# Mutations in a minibinder against a polyhydroxyalkanoic acid system family protein

The target is a polyhydroxyalkanoic acid system family protein from Bdellovibrionota.

Target sequence: MATYKRSIPIPGKTSAEIYDRISKAISKFQENDSGKFGKFDITTDAASKSVKLESSHVTADLQCMDGEVQLAGKLSFLASAFKSKIDSGINDWVAKAFQS

Starting minibinder sequence: NPSEGMTPEEAERIANRAARIFTRPQRREGDRFFGSPNAGLVVLLFEIPGLIVVIMILSSRRLQRMLLDPEAEEEVEEIFDSIFRIFLEEAED

Co-folded model of the target and the binder:
Amino acid sequence: MATYKRSIPIPGKTSAEIYDRISKAISKFQENDSGKFGKFDITTDAASKSVKLESSHVTADLQCMDGEVQLAGKLSFLASAFKSKIDSGINDWVAKAFQS
Amino acid sequence: NPSEGMTPEEAERIANRAARIFTRPQRREGDRFFGSPNAGLVVLLFEIPGLIVVIMILSSRRLQRMLLDPEAEEEVEEIFDSIFRIFLEEAED
Repeated sequence: MATYKRSIPIPGKTSAEIYDRISKAISKFQENDSGKFGKFDITTDAASKSVKLESSHVTADLQCMDGEVQLAGKLSFLASAFKSKIDSGINDWVAKAFQS
Repeated sequence: NPSEGMTPEEAERIANRAARIFTRPQRREGDRFFGSPNAGLVVLLFEIPGLIVVIMILSSRRLQRMLLDPEAEEEVEEIFDSIFRIFLEEAED
């Protein structure tokens, strides 16, 4: 398993505001997900303002904090390779988004 | 285990194809957020769908076969785009 860590600054938003947006998106995704492309567990905890993704290939914990989100997870080596290719496909956009 | 039996060559082809298809709508829609105070939230809302897509690909032989089939590209794009748009809507305000 490969370790995955990321801290994403979101200045000007509280942990509650960040969690509210993430939890709404997850709820909509789960309403629309038929499960036909496999099953995995997404759990949200409003008290701790955290989200957990669990499957055989990926575990990820997302912790909402004032002005920041901390992502920590473990990916199988195959999952890590896939994630790396996806990340490299958006890196240019991410770099531009923070430069203006 | 749907990812068992995937050769390294197949995995590379699937990953390259998935990355190209998945990032297409982010590039198209992401320009609206240049200079936004919500840029960090947008980055977060790209990361979560990215993790979901990785799990789906590795958990589904059907999706793996679709990613190897060039005639299924539009169907895969619709799947990935629908997920991305759910999360993008929460970044828009």

No experiment stands behind the structures or binding outcomes described here; all are computed predictions.

(1) Taken together, p.Leu41Asp + p.Ile55Phe appear to disfavor predicted binding relative to the starting design, which remains the baseline. In binder helix 2, Asp41 trades leucine's packing against target Ile10 and Arg21 for a salt bridge to Arg21. Binder Phe55 keeps target Phe40 and Val58 but loses Leu53 and Ser55. The charge pair may not repay the lost packing, although neither mutation is isolated.

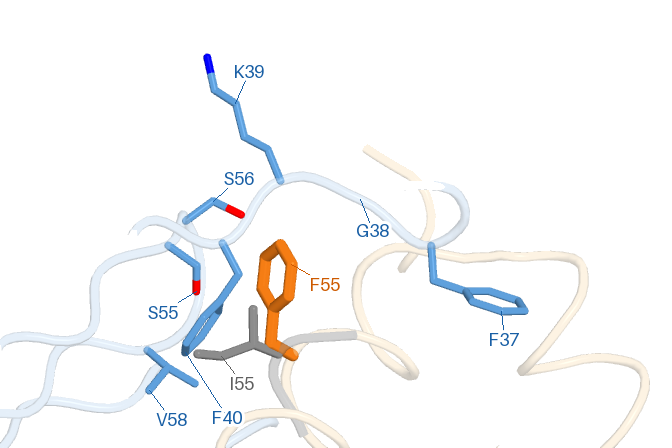
Binder p.Ile55Phe, with the old side chain gray, the new one orange, and target residues including Phe40, Ser55 and Val58 blue. Dashes in these pictures mark polar contacts in a single prediction; some don't hold up in repeat predictions, and the text doesn't count them.

(2) Under p.Ala15Phe + p.Asp31Ile + p.Phe34His + p.Phe46Trp, predicted affinity holds steady, and the baseline stands. In binder helix 1, Phe15 adds target Leu78, while Ile31 finds no lasting partner. Binder loop residue His34 keeps target Lys96 but loses Trp93 and Ala97, and binder position 46 shifts from target Trp93 to Ile90. Gains and losses in hydrophobic contact may cancel.

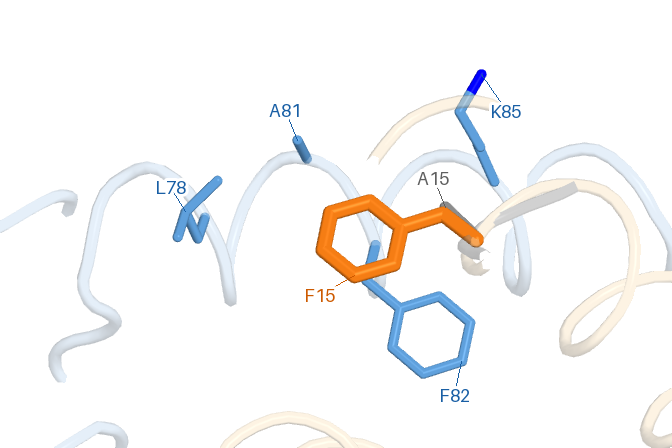
Binder p.Ala15Phe beside target Leu78, Ala81, Phe82 and Lys85.

(3) The pair p.Ser60Ile + p.Glu89Met seems to hurt predicted binding severely and is dropped. In the baseline, binder loop residue Ser60 rests against target Phe37, and Glu89 of binder helix 4 forms a salt bridge with target Lys28. The mutant cannot be placed reliably, so loop crowding and the lost charge are only possible causes.

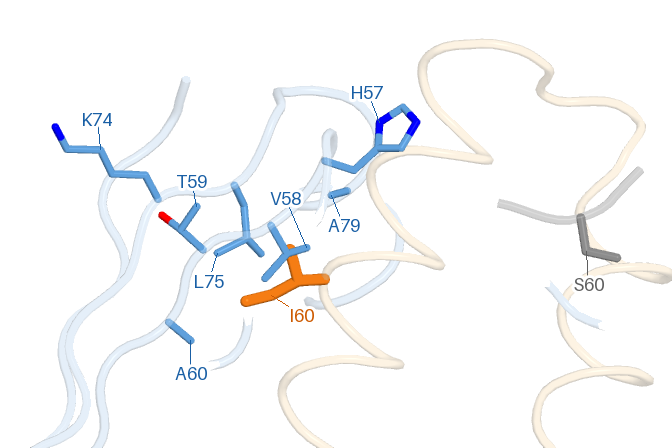
Binder p.Ser60Ile, superimposed on the baseline pose, near target His57, Val58 and Leu75.

(4) Mutant p.Ala11Tyr + p.Val43Leu has a predicted affinity similar to the baseline's and is not retained. Tyr11, in binder helix 1, packs against target Leu78 and Ala81 and hydrogen-bonds to the backbone of Leu78 and Phe82, which alanine only grazes. In binder helix 2, Leu43 keeps target Phe98 but loses Ile8 and Val94, perhaps offsetting that gain.

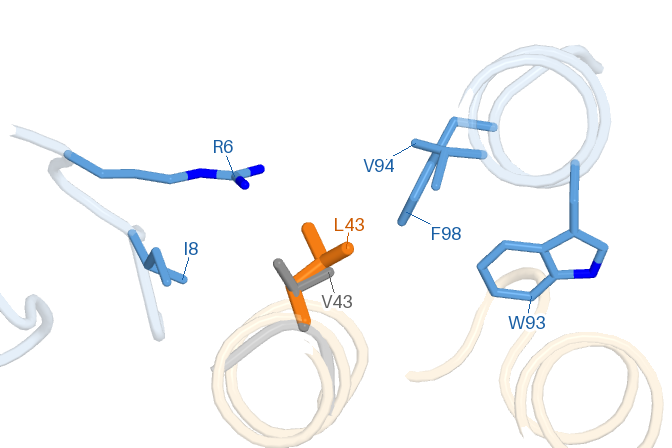
Binder p.Val43Leu among target Ile8, Val94 and Phe98.

(5) As a set, p.Gln26Pro + p.Leu41Lys + p.Arg62Lys + p.Phe87Leu appear to disfavor modelled binding and are discarded. Binder Lys41 loses target Ile10 and Arg21, possibly repelled by the arginine, and the smaller binder Leu87 loses target Ile26. Pro26 may distort binder helix 1, where Gly30 loses its backbone hydrogen bond to target Trp93. Binder position 62 no longer holds a like charge near target Lys36, but any relief seems insufficient.

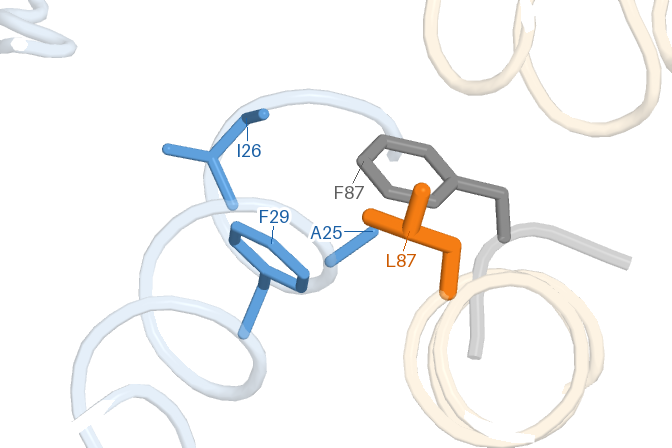
Binder p.Phe87Leu facing target Ala25, Ile26 and Phe29.

(6) Under p.Asn16Asp + p.Thr23Asn, computed affinity stays level, leaving the baseline in place. Within binder helix 1, Asp16 exchanges a hydrogen bond to target Lys85 for a salt bridge, while Asn23 keeps target Gly89 but loses Ile90. A charge pair competing with water may offer little over the bond it replaces.

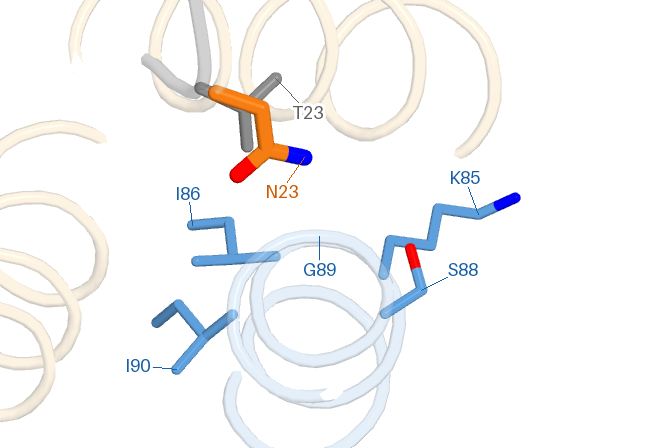
Binder p.Thr23Asn near target Gly89 and Ile90.

(7) The combination p.Glu12Gly + p.Arg27Gln seems not to matter for predicted binding and is not kept. Binder helix 1 gives up both the salt bridge from Glu12 to target Lys85 and the hydrogen bond from Arg27 to the backbone of target Gly89. These polar links therefore appear dispensable.

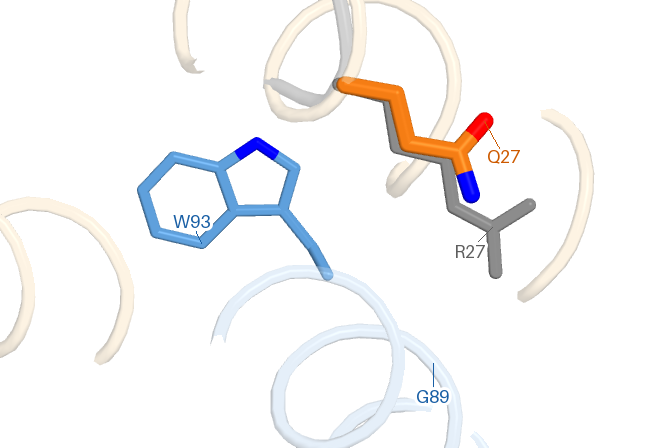
Binder p.Arg27Gln beside target Gly89 and Trp93.

(8) Mutant p.Glu47Leu + p.Ser60Met has far lower predicted affinity than the baseline and is rejected. Glu47, in binder helix 2, ordinarily hydrogen-bonds to target Tyr4 and forms salt bridges with Arg6 and Lys83, none of which leucine can do. However, binder Ser60, beside target Phe37, is again enlarged. With no dependable model of the complex, either mutation could be responsible.

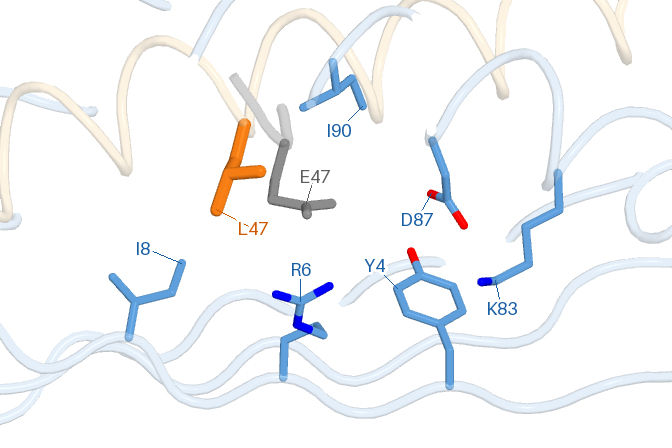
Binder p.Glu47Leu among target Tyr4, Arg6, Lys83 and Asp87.

(9) Taken together, p.Leu41Ile + p.Ile57Phe appear to disfavor predicted binding, so the baseline stays. In binder helix 2, Ile41 retains target Ile10 but loses Arg21. Binder Phe57 still meets target Phe82, but binder Ile14 and Leu58 lose that ring as binder Ala18 gains it. Shape may thus matter even where hydrophobicity is conserved.

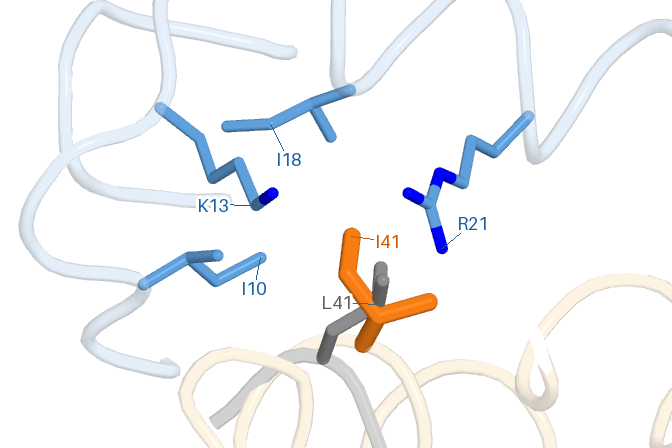
Binder p.Leu41Ile near target Ile10, Ile18 and Arg21.

(10) Under p.Phe34Arg + p.Val54Ile, expected affinity holds steady, and neither mutation is adopted. Arg34, in a binder loop, surrenders phenylalanine's packing against target Trp93, Lys96 and Ala97. In binder helix 2, the larger Ile54 adds target Ile86 to Ala79, Phe82 and Lys83, which may compensate.

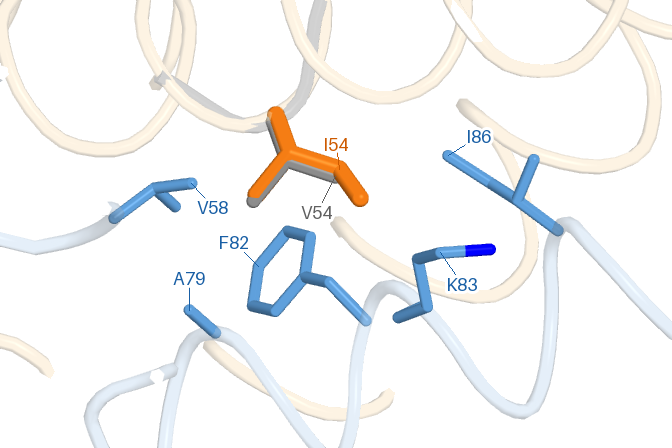
Binder p.Val54Ile against target Ala79, Phe82, Lys83 and Ile86.

(11) The pair p.Leu44Met + p.Ile52Thr seems to hurt computed binding greatly and is discarded. In baseline helix 2, Leu44 nestles among target Ile8, Ile22 and Val69, while binder Ile52 meets target Phe29. The mutant yields no trustworthy arrangement, but a flexible methionine and a smaller, polar threonine plausibly suit these nonpolar surroundings less well.

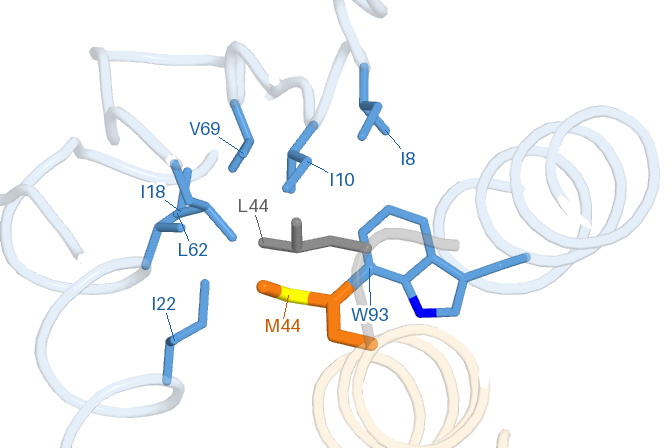
Binder p.Leu44Met among target Ile8, Ile22 and Val69.

(12) Mutant p.Asn38Ile + p.Glu90Asp has lower predicted affinity than the baseline and is dropped. Binder loop position 38 only skims target Lys13 in either form. In binder helix 4, Glu90 lies along target Arg21, Lys24 and Ala25, its backbone hydrogen-bonded to Arg21, whereas Asp90 scarcely reaches that arginine. Since charge is preserved, side-chain length may be what counts.

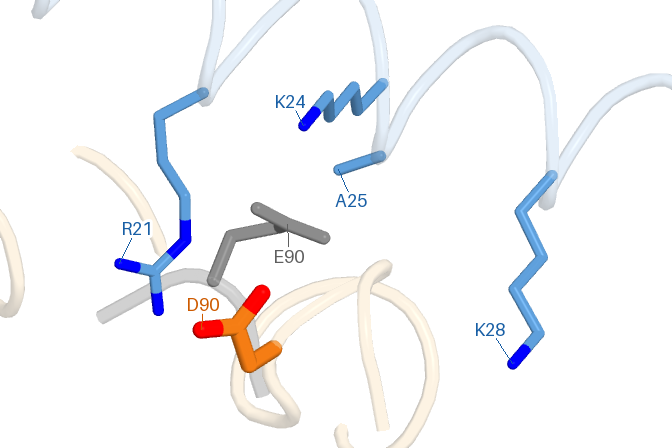
Binder p.Glu90Asp beside target Arg21, Lys24, Ala25 and Lys28.

(13) Jointly, p.Ser3Arg + p.Phe46Met appear to favor predicted binding, and this mutant becomes the baseline. Near the binder's amino terminus, Arg3 loses serine's hydrogen bond to target His57. In binder helix 2, Met46 keeps target Trp93 and adds Ile90. A pliable chain reaching both hydrophobic residues is the likelier benefit, although the mutations are not tested separately.

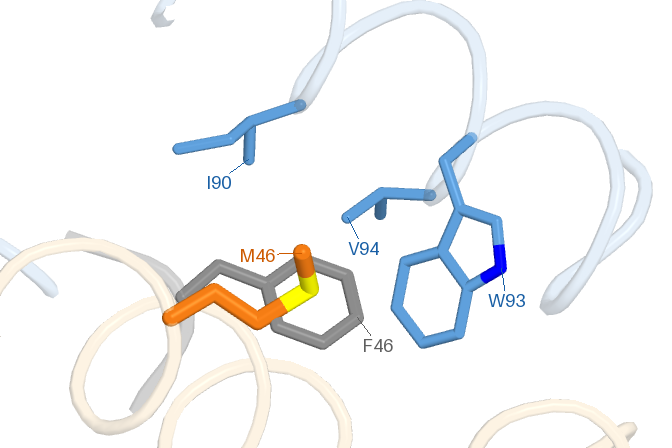
Binder p.Phe46Met beside target Ile90, Trp93 and Val94.

(14) Under p.Gly40Ala + p.Leu63Phe, modelled affinity goes down, and the baseline is unchanged. In binder helix 2, Ala40 gains target Ile10 as binder Leu41 loses it, and contact with target Ile22 passes from binder Ile48 to Leu45. The added methyl may nudge the helix. Phe63, in binder helix 3, meets target Phe37 as leucine does.

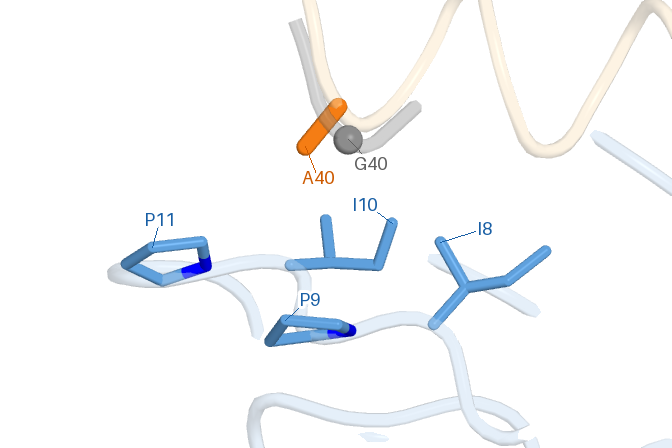
Binder p.Gly40Ala alongside target Ile8, Pro9 and Ile10.

(15) The combination p.Arg3Glu + p.Ile83Leu seems to hurt predicted binding and is not kept. Unlike arginine, binder Glu3 hydrogen-bonds to target His57 and touches Leu78, while Leu83 in binder helix 4 preserves packing against target Phe29. These contacts do not explain the decline.

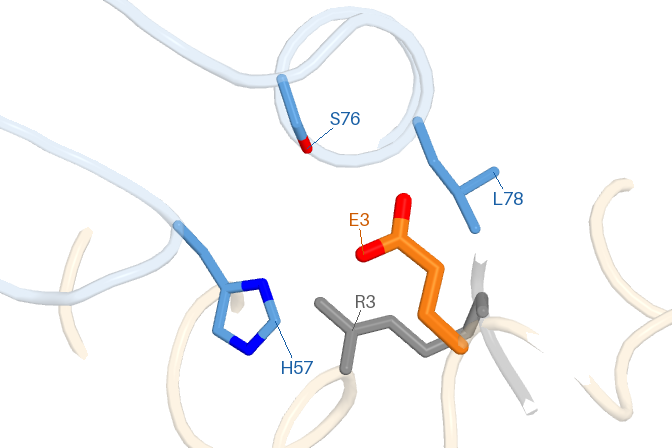
Binder p.Arg3Glu near target His57, Ser76 and Leu78.

(16) Mutant p.Ala19Phe + p.Leu51Pro + p.Ile57Leu + p.Phe84Pro has much lower predicted affinity and is rejected. In the baseline, binder Ala19 meets target Lys85 and Ile86, binder Leu51 meets target Leu53 and Lys83, and binder Ile57 meets target Phe82; binder Phe84 has no stable target partner. No credible complex emerges. Prolines could disrupt binder helices 2 and 4, and the bulky Phe19 might also crowd the interface.

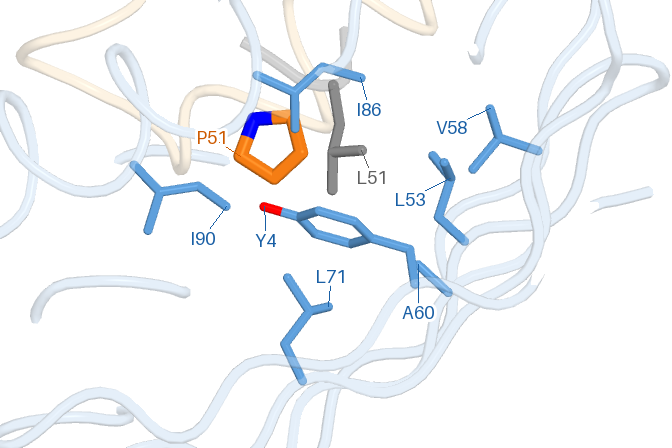
Binder p.Leu51Pro among target Leu53, Leu71 and Ile86.

(17) Taken together, p.Gln26Met + p.Leu88Met appear to favor computed binding, and both enter the baseline. In binder helix 1, Met26 replaces a disengaged glutamine, packing against target Ile90 and Trp93 with a backbone hydrogen bond to the latter. Binder Phe34 also regains target Trp93. Position 88, in binder helix 4, makes no persistent target contact, so better coverage of the tryptophan patch is the more plausible cause.

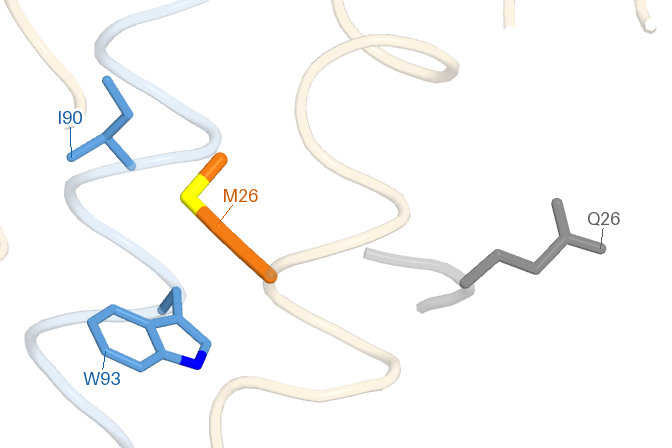
Binder p.Gln26Met beside target Ile90 and Trp93, with the earlier binder superimposed on the mutant's pose.

(18) Under p.Phe34Leu + p.Phe87Tyr, predicted affinity holds steady, and the baseline remains. Binder Leu34 preserves the loop's contacts with target Trp93, Lys96 and Ala97, suggesting that no ring is needed there. In binder helix 4, Tyr87 keeps target Ala25 and Phe29 but loses Ile26, with no evident net cost.

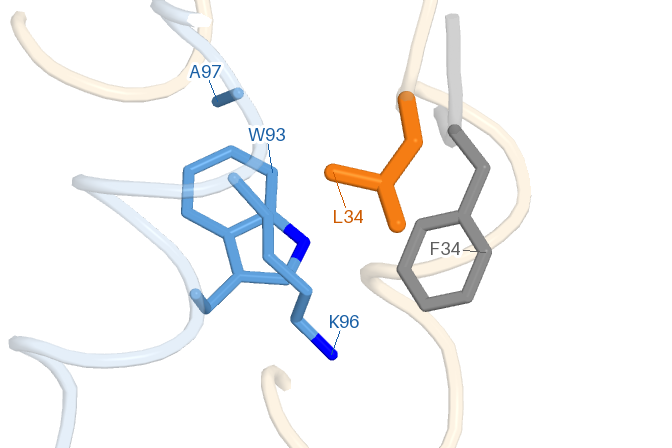
Binder p.Phe34Leu facing target Trp93, Lys96 and Ala97.

(19) Mutant p.Arg3Ser + p.Ala39Leu + p.Pro49Ile + p.Ser59Asn has higher predicted affinity than the baseline and replaces it. Binder Ser3 recovers its hydrogen bond to target His57. At one end of binder helix 2, Leu39 adds target Trp93 and Ala97 to Phe98; at the other, binder Asn59 settles against target Gly38 and hydrogen-bonds to the backbone of target Lys39. Binder Ile49 makes no regular target contact, but removing proline may stabilize the helix. The individual contributions are unresolved.

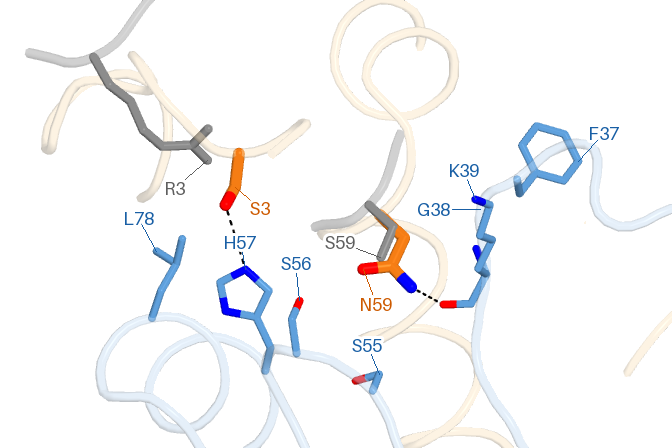
Binder p.Ser59Asn + p.Arg3Ser near target Gly38, Lys39 and His57.

The best design overall is mutant 19, predicted to bind far better than the start, with a confidently modelled interface. It carries p.Gln26Met + p.Ala39Leu + p.Phe46Met + p.Pro49Ile + p.Ser59Asn + p.Leu88Met.

Final sequence: NPSEGMTPEEAERIANRAARIFTRPMRREGDRFFGSPNLGLVVLLMEIIGLIVVIMILNSRRLQRMLLDPEAEEEVEEIFDSIFRIFMEEAED

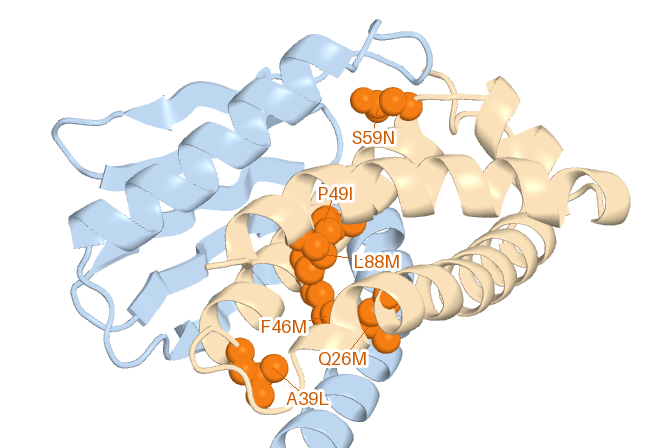
The final complex, with the target pale blue, the binder pale orange, and side chains that differ from the start as orange spheres.

The predictions favor a binder whose helix 2 presents a closely fitted aliphatic face, including Leu41, Leu44, Ile48, Leu51, Ile52 and Ile55, with Glu47 pairing with target Arg6 and Lys83. Every improved mutant adds nonpolar contact around target Ile90, Trp93 or Ala97, through binder Met46, Met26 or Leu39. On the flanks, the favored design places an aromatic residue at binder position 87 against target Phe29, the long binder Glu90 along target Arg21, and a hydrogen-bonding side chain at binder position 59. Binder positions 12, 16, 27 and 34 appear more tolerant.

The predictions disfavor new helical prolines, bulky replacements for binder Ser60, substitution of binder Leu41, shortening of binder Glu90, loss of charge at binder position 47, and added polarity on the hydrophobic face of helix 2. Because every mutant combines several mutations, each of these preferences remains an inference.